# A nanobody against a PqqD family protein

A glutamate at the start of a helix stands out in this site on a PqqD family protein from Microbacterium esteraromaticum, offering a negative charge beside a largely hydrophobic surface. The structures and binding effects described here may be plausible, but all are computed and none is measured.

Target sequence: MSDTLHPHPLCGVFDDGAELYVARLPDGPILALDEVSALIWRSAAYGSRADVVARVVEATGEAPEAVRPYIDAFLDDLVSRGLLVVTPGV

Starting nanobody: QVQLVESGGGLVQPGGRLRLSCAASGFPASLYSTQWYRQSPGTERELVAAISALGGRTDYGDSVKGRFTISRDNAKTTVYLEMNSLKPEDTATYYCSARALGQRYWGRGTQVTVSS

In silico complex, binder last:
């Protein structure tokens, strides 16, 4: 149905308890993910963009339309960095 | 448009208290962590306090621990800094900042002066 997202197989992940760090191995720069960015990252594991939006709405209480453009832009950035992969839907 | 507006600054005697407010509009503020920074003339801007976007974590600069408290309103559009036991060295311009998703916004600042 919808396209789904998942971490790239060469993506390294490290959680130091305060922040989540991700990088496309071996040479990609390390990206630090704060609380909501980390929620977006975790929600994108084998889910659709709609699933990610729903999780963020649940956590923040914002209206879906208010947050969707920001979430989509961030997800696009993660894909462009080679950190997330899109699997086309049917 | 994106706005962060600080208020509540002013002149106060040593030992006094103030409450600063940071009101956010024009963006989904609950996605963002919020920080208070301060800067005195001739110094670098320093972190005073921070609150996570979802409200589960707070952090404080060493010089203000136990005296200052950061909090967020129920709507998550306003962040407060309660400042107690104020000292002359707390005199500075206080700036609100919001950070998330690779973006950071700054307010224009509010002056706090602690003097006899």
């Amino acid at each position: 149905m919808s396209d789904t997202l998942h971490p790239h197989p060469l993506c390294g992940v490290f959680d130091d308890g305060a922040e989540l760090y991700v990088a496309r191995l071996p040479d990609g720069p390390i990206l630090a993910l704060d609380e909501v960015s980390a929620l977006i990252w975790r929600s994108a594991a084998y889910g659709s963009r709609a699933d990610v939006v729903a999780r963020v709405v649940e956590a923040t209480g914002e209206a879906p339309e208010a947050v969707r453009p920001y979430i989509d832009a961030f997800l696009d950035d993660l894909v462009s960095r080679g950190l997330l992969v899109v699997t086309p839907g049917v | 448009q994106v706005q962060l507006v600080e208020s509540g600054g002013g002149l106060v005697q040593p030992g006094g208290r103030l409450r600063l407010s940071c009101a956010a509009s024009g963006f989904p503020a609950s996605l963002y962590s919020t920080q208070w920074y301060r800067q005195s003339p001739g110094t670098e801007r320093e972190l005073v306090a921070a609150i996570s976007a979802l409200g589960g974590r707070t952090d404080y600069g060493d010089s203000v621990k136990g005296r200052f408290t950061i909090s967020r309103d129920n709507a998550k559009t306003t962040v407060y800094l309660e400042m107690n036991s104020l000292k002359p060295e707390d005199t500075a311009t206080y700036y609100c900042s919001a950070r998330a998703l690779g973006q950071r916004y700054w307010g224009r600042g509010t002056q706090v002066t602690v003097s006899s």

Numbering runs sequentially along each chain, with no antibody scheme, and residues belong to the binder unless marked as the target's. Initially, the CDR1 loop meets target Glu62, Val67 and Tyr70, CDR2 gathers around target Glu35, and CDR3 reaches target Glu19, Tyr70 and Phe74. Each mutant is built from the best design so far, the incumbent, and compared with it.

## Around the target's Glu35 helix

Q: Does Tyr32Leu/Gly55Arg compromise binding?

A: It doesn't; it strengthens predicted binding. Gly55 only grazes target Glu35, whereas arginine lies against it, adding a salt bridge and a backbone hydrogen bond. Leu54 also gains target Leu39, while Leu32 gives up the tyrosine's faint contact with target Tyr70. Charge pairing is a likely explanation, though the replacements are not tested separately. This mutant becomes the incumbent.

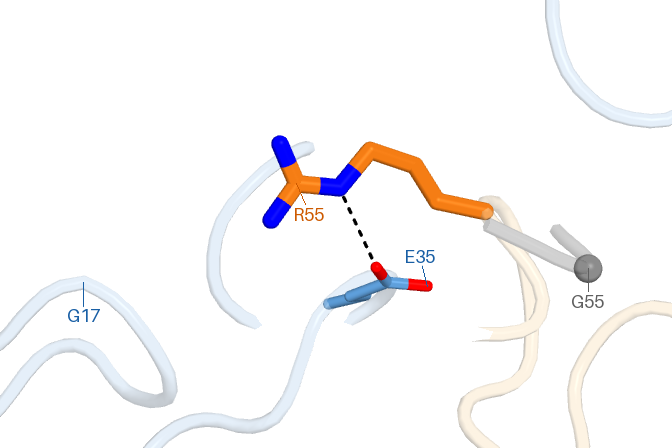
Gly55Arg is shown with the old side chain in gray, the new one in orange, and target Gly17 and Glu35 in blue. Each close-up shows one of several predicted models, with close polar atoms joined by dashes; the text goes by what most predictions agree on, which may be fewer bonds.

Q: Is the Ser33Thr/Leu54Val mutant a weaker or stronger partner for the target?

A: Weaker, by prediction, so the incumbent stays. Leu54 rests against target Glu35, Val36 and Leu39. Valine keeps the backbone hydrogen bond but trades the latter two for target Ala59, perhaps because it is too short to cover that hydrophobic patch. Thr33 loses a marginal contact with target Asp34.

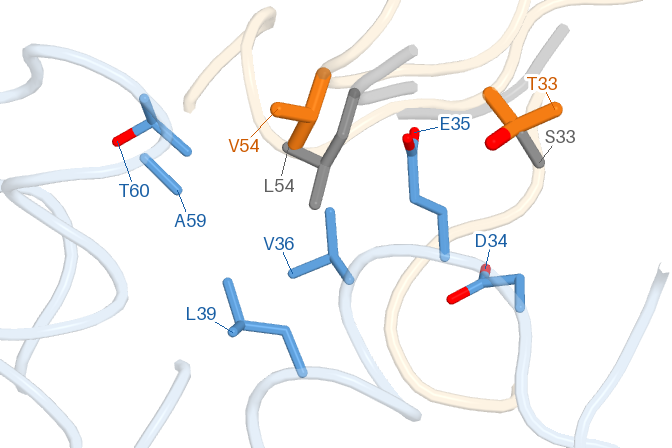
Leu54Val and Ser33Thr appear with target Asp34, Glu35, Val36, Leu39 and Ala59.

## The target's aromatic patch and neighboring helices

Q: Does binding survive Arg57Thr/Leu101Asn intact?

A: No, it is predicted to weaken. Leu101 lies against target Tyr70 and Phe74; asparagine retains the phenylalanine contact and hydrogen-bonds to the tyrosine's backbone, but an amide probably suits these rings less well. Thr57 drops a hydrogen bond to the backbone of target Gly17, and CDR1 contacts rearrange, so the cause may be shared.

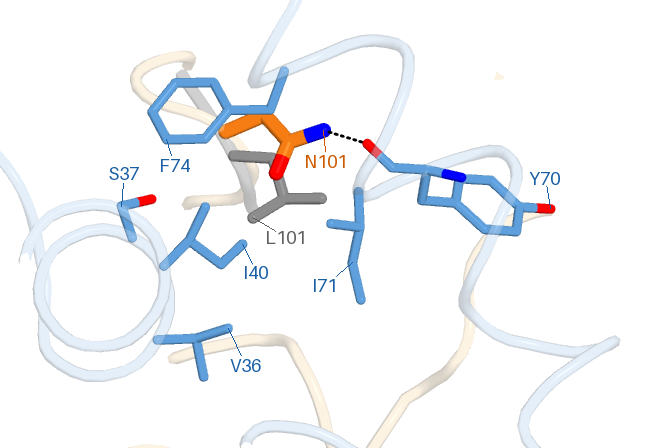
Leu101Asn is drawn among target Ile40, Tyr70, Ile71 and Phe74.

Q: Can you tell me whether Leu31Pro/Ala53Val/Leu54Ile compromises binding?

A: Yes, predicted binding is severely compromised, and the mutant cannot be placed reliably. In the incumbent, binder Leu31 touches target Val67, while Ala53 and Leu54 make backbone hydrogen bonds to target Glu35. Proline and two side chains that branch near the backbone may distort these loops.

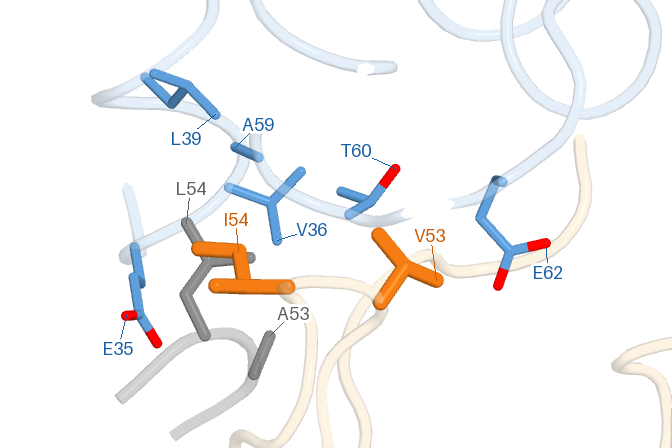
Leu54Ile and Ala53Val are shown near target Glu35, Val36, Leu39 and Thr60.

Q: Does Ser52Thr/Arg55Gly make a weaker or stronger partner?

A: A weaker one, in the model. Thr52 preserves serine's hydrogen bond and contact with target Glu35. Gly55, however, surrenders the salt bridge and backbone hydrogen bond there, and Leu54 loses target Leu39. Removing the arginine looks the likelier cause.

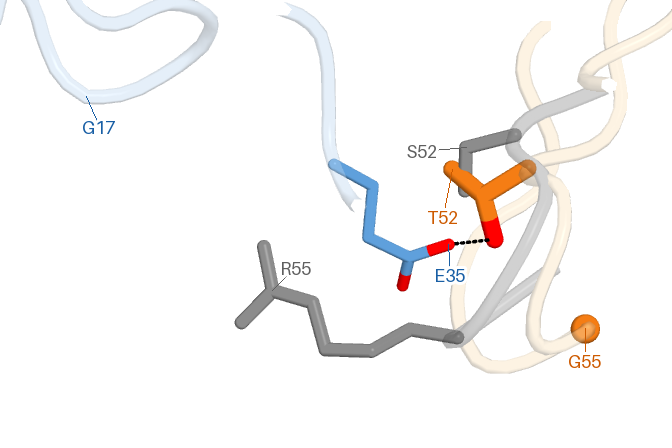
Arg55Gly and Ser52Thr appear beside target Gly17 and Glu35.

Q: Does binding come through Ser33Gly/Arg55Gly/Leu101Phe intact?

A: No, computed binding weakens. Phe101 keeps leucine's aromatic neighbors and adds target Ser37 and Ile40. Meanwhile, neither new glycine holds a lasting contact, the salt bridge to target Glu35 disappears, and Leu54 again leaves target Leu39. Any benefit from the larger ring apparently fails to cover the losses.

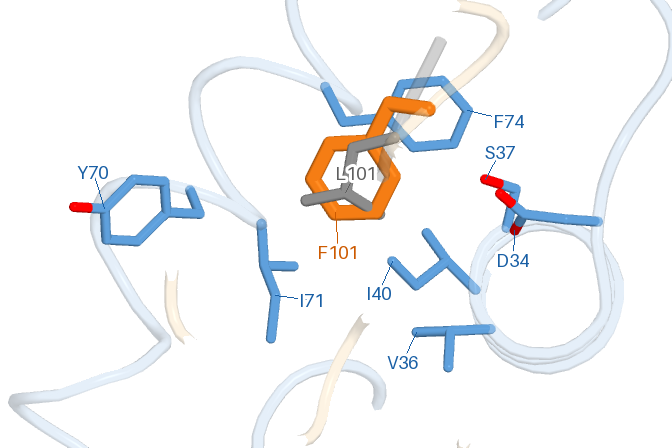
Leu101Phe is shown with target Ser37, Ile40, Tyr70 and Phe74.

Q: Is binding compromised by Ser30Thr/Leu31Asp/Leu54Ser?

A: Yes, greatly, according to a prediction that yields no dependable binding arrangement. Ser30 ordinarily hydrogen-bonds to target Glu62, and the two leucines cover target Val67, Val36 and Leu39. Polar substitutes plausibly remove that hydrophobic cover, and Asp31 may also be repelled by target Glu62.

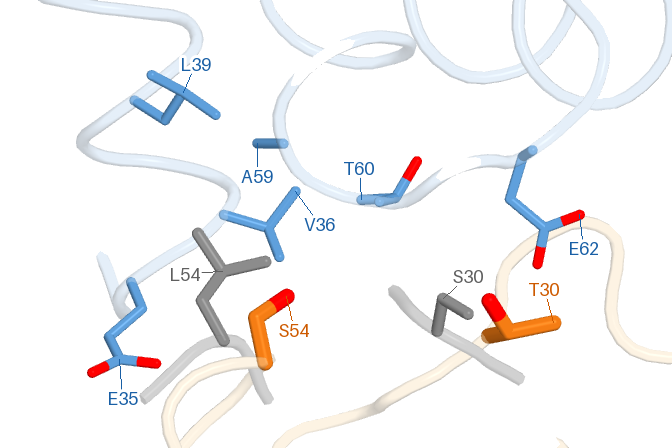
Leu54Ser and Ser30Thr are laid onto the earlier design's pose, beside target Glu35, Val36, Leu39 and Glu62.

Q: Is the Ser52Thr/Leu101Asn mutant a weaker or stronger partner?

A: Far weaker, the prediction says. Thr52 still hydrogen-bonds to target Glu35 but fits against it less closely. Asn101 keeps target Phe74 and loses target Tyr70, this time without a compensating hydrogen bond. Pro28 and Ser30 also lose target Val67 and Thr60, respectively. Both asparagine mutants suggest that position 101 prefers a nonpolar side chain.

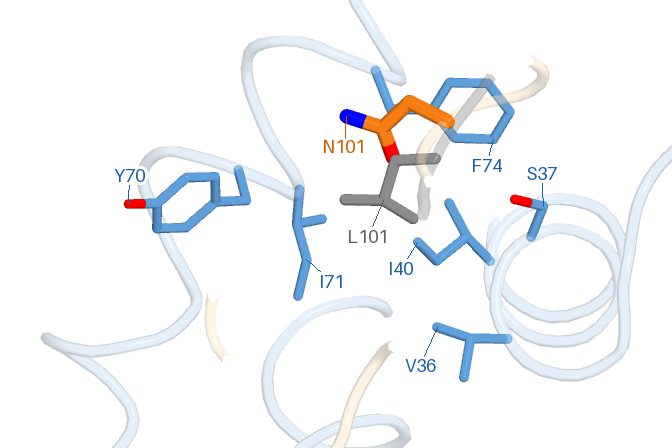
Leu101Asn appears with target Val36, Ser37, Tyr70 and Phe74.

Q: Does binding survive Ser52Thr/Arg57Thr/Gly102Leu intact?

A: Yes, and it is predicted to improve. Gly102 merely skims target Ser37 and Phe74, while leucine settles against target Leu31 and Phe74. Thr52 maintains the contacts with target Glu35, and Thr57 loses the hydrogen bond to target Gly17. Burying more hydrophobic surface at position 102 is the most plausible gain, though it is not isolated. All three replacements enter the incumbent.

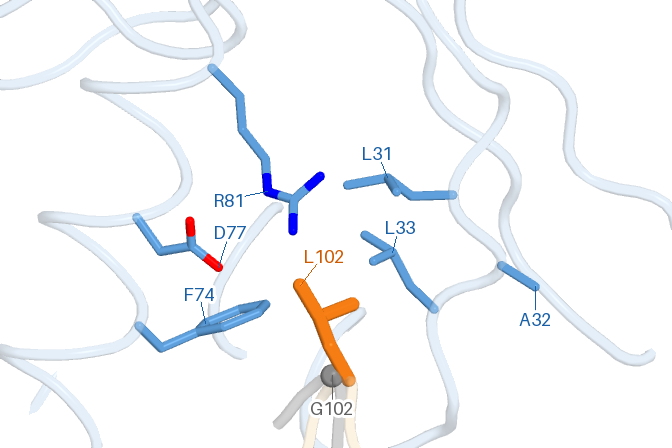
Gly102Leu is drawn with target Leu31, Leu33, Phe74 and Arg81.

## CDR1 and the surface near target Tyr70

Q: Does Pro28Lys/Ala29Asn compromise binding?

A: Yes, predicted binding falls sharply, and no trustworthy complex emerges. In the incumbent, Pro28 rests on target Tyr70 and Ala29 hardly reaches target Glu62. Exchanging a rigid ring for flexible lysine may cost both the aromatic contact and the loop's shape.

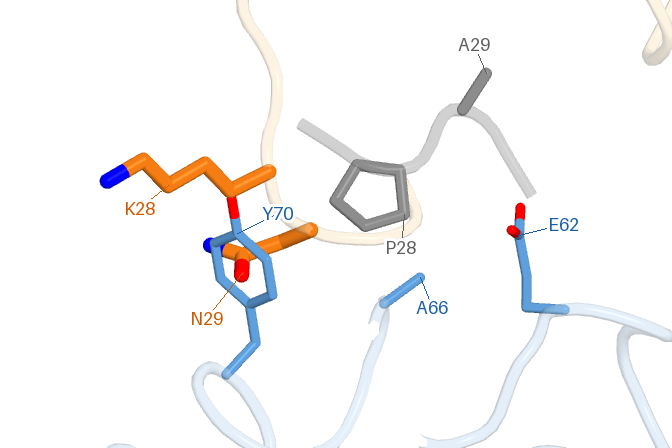
Pro28Lys and Ala29Asn are overlaid on the earlier design's pose, near target Glu62, Ala66 and Tyr70.

Q: Is Gly26Thr/Pro28Ala/Leu31Ala a weaker or stronger partner for the target?

A: Much weaker, as modelled. Ala28 loses proline's contact with target Tyr70, which position 26 only brushes before and after. Binder Leu31 spans target Val36, Thr60 and Val67 in this incumbent, but alanine reaches only the first. Ser30, Leu54 and Arg99 shed contacts too, suggesting that smaller side chains at 28 and 31 loosen the wider interface.

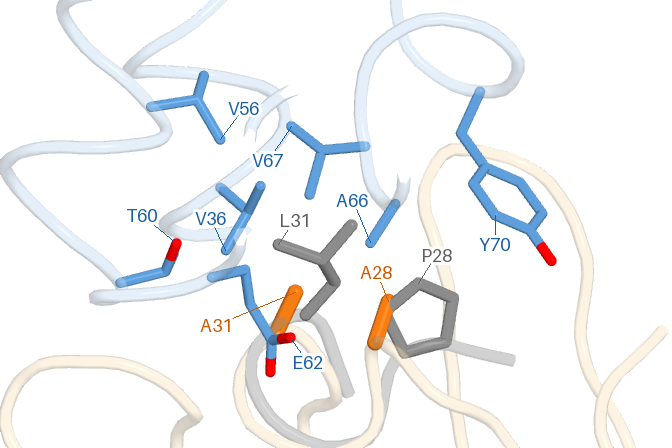
Leu31Ala and Pro28Ala appear with target Val36, Thr60, Val67 and Tyr70.

## Where the loops meet acidic and hydrophobic surfaces

Q: Is binding intact after Ala53Tyr/Arg55His?

A: No, it is expected to weaken. Tyr53 adds contact with target Thr60 and a hydrogen bond to its backbone. His55 hydrogen-bonds to target Glu35 but lacks the salt bridge, and binder Leu31 loses target Val36. Histidine, usually neutral, may be a poor substitute for a full positive charge.

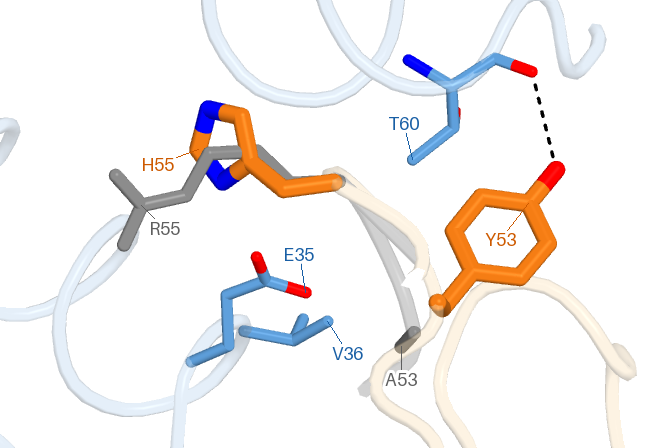
Ala53Tyr and Arg55His are shown with target Glu35, Val36 and Thr60.

Q: Can you tell me whether Pro28His/Arg55Ile/Arg99Thr compromises binding?

A: Yes, computed binding suffers. His28 keeps target Tyr70, reaches target Ala66 and hydrogen-bonds to target Glu62. Ile55 stays against target Glu35 without pairing charges, while Thr99 loses a salt bridge to target Glu19 and a hydrogen bond to the backbone of target Ala32. Removing two arginines from this acidic site probably outweighs the additions.

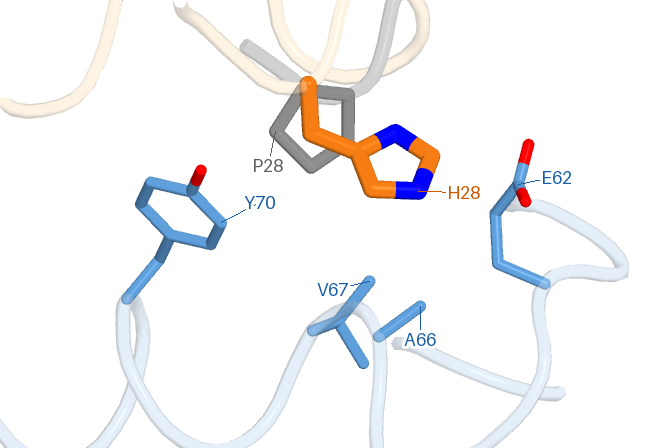
Pro28His is drawn beside target Glu62, Ala66, Val67 and Tyr70.

Q: Does Arg55Gly/Thr57Arg/Leu102Ala give a weaker or stronger partner?

A: Weaker, by prediction. Gly55 nearly lets go of target Glu35, and the restored Arg57 only grazes target Ala18, so it does not take over the charge pair. Ala102 still meets target Leu31 and Phe74, though with less bulk. Arg99 gains a salt bridge to target Asp34, but binder Leu31 and Leu54 lose hydrophobic contacts.

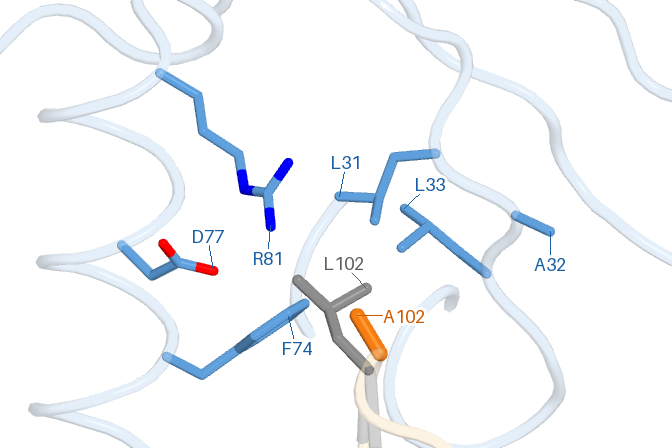
Leu102Ala appears among target Leu31, Leu33 and Phe74.

Q: Does binding survive Arg55Gly/Leu102Gly intact?

A: No, modelled binding declines. The glycines make backbone hydrogen bonds, Gly55 to target Glu35 and Gly102 to target Ser37. These apparently cannot replace arginine's salt bridge and leucine's fit against target Leu31 and Phe74. As in every return to Gly55, Leu54 loses target Leu39.

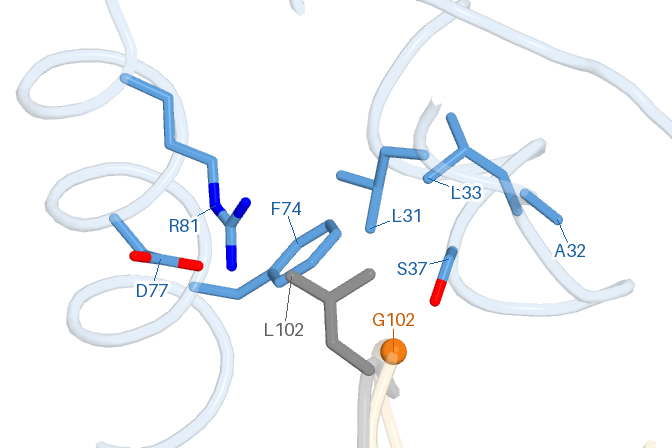
Leu102Gly is shown with target Leu31, Ser37 and Phe74.

Q: Is binding compromised by Pro28Tyr/Arg99Lys/Leu101Tyr?

A: Yes, the predicted loss is large, and the nanobody shifts on the target. Tyr101 leaves target Tyr70 and makes new contacts, including hydrogen bonds to target Asp77 and Arg81, while Tyr28 adds target Pro69. Lys99 loses arginine's bonds despite keeping its charge, and Leu102 parts from target Phe74. The bulky rings may gain their contacts by displacing a better fit.

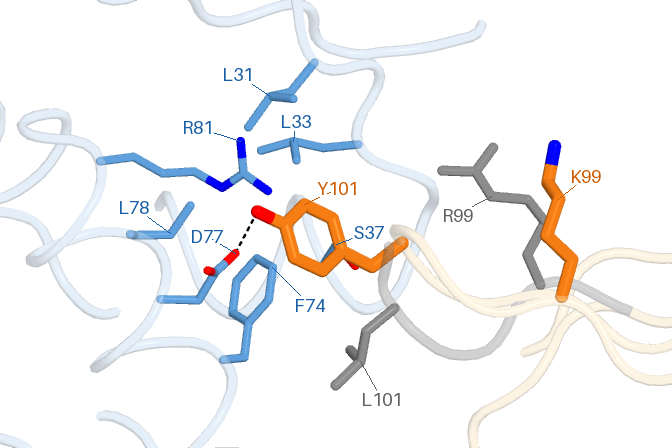
Leu101Tyr and Arg99Lys appear with target Leu31, Leu33, Phe74, Asp77 and Arg81.

Q: Is the Ala53His/Leu54Arg mutant a weaker or stronger partner?

A: Far weaker in the prediction, with its placement left uncertain. The incumbent's Leu54 lies against target Glu35, Val36, Leu39 and Ala59. Despite the glutamate, this is a mostly nonpolar setting that probably accommodates arginine poorly, and histidine at 53 may add crowding.

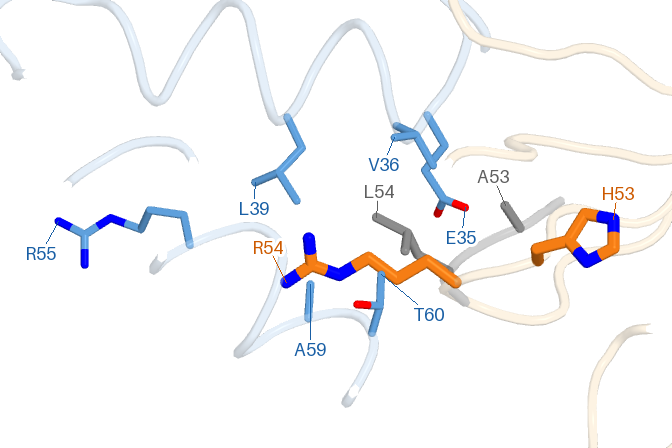
Leu54Arg and Ala53His are placed on the earlier design's pose, near target Glu35, Val36, Leu39 and Ala59.

Q: Does binding come through Ala29Met/Thr34Leu intact?

A: Yes, and predicted binding improves, so both replacements are kept. The contacts do not explain why: neither new side chain touches the target consistently, and Leu101 even loses target Tyr70. Better internal support for the loops is possible, but that is conjecture.

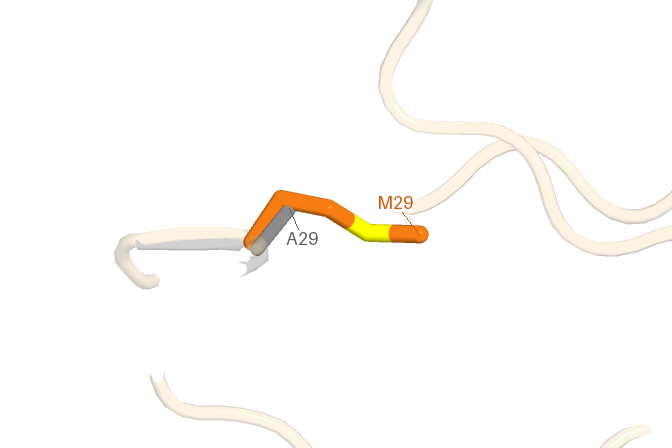
Ala29Met is shown with no target residue close enough to draw.

## The interface as a whole

That mutant is the best design overall and is predicted to bind far better than the start, with a confidently modelled interface. It carries Ala29Met/Tyr32Leu/Thr34Leu/Ser52Thr/Gly55Arg/Arg57Thr/Gly102Leu.

Final nanobody: QVQLVESGGGLVQPGGRLRLSCAASGFPMSLLSLQWYRQSPGTERELVAAITALRGTTDYGDSVKGRFTISRDNAKTTVYLEMNSLKPEDTATYYCSARALLQRYWGRGTQVTVSS

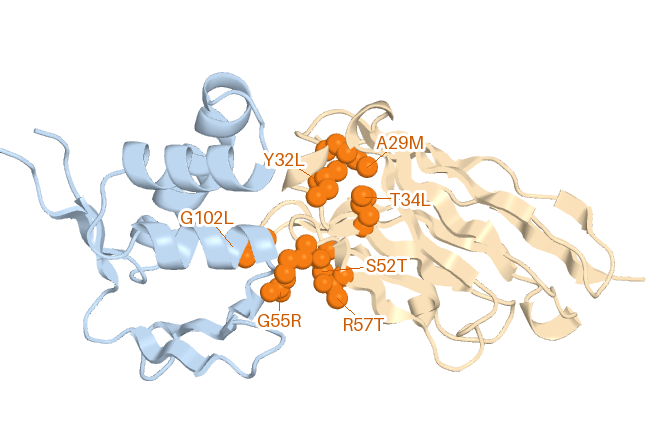
The final complex has the target in pale blue and the binder in pale orange, with side chains that differ from the start as orange spheres.

The predictions favor a CDR2 that surrounds target Glu35, with a small hydroxyl side chain at 52, backbone hydrogen bonds from 53 through 55, and arginine at 55 for the salt bridge. Beside it, they favor leucine at 54 to cover target Val36 and Leu39.

In CDR1, the preferred pattern is Pro28 against target Tyr70, Ser30 bonded to target Glu62, and binder Leu31 against target Val67. In CDR3, it is leucines at 101 and 102 around target Phe74, with Arg99 reaching the backbone of target Ala32. Met29 and Leu34 are favored as a pair, for reasons that remain unclear.

Because every mutant combines replacements, these single-position preferences are inferences. Together, the predictions argue against removing the charge at 55, replacing Pro28 or Arg99, and putting shorter or polar side chains at binder positions 31, 54 and 101. Extra contacts elsewhere do not rescue predicted binding in the mutants that give up these features.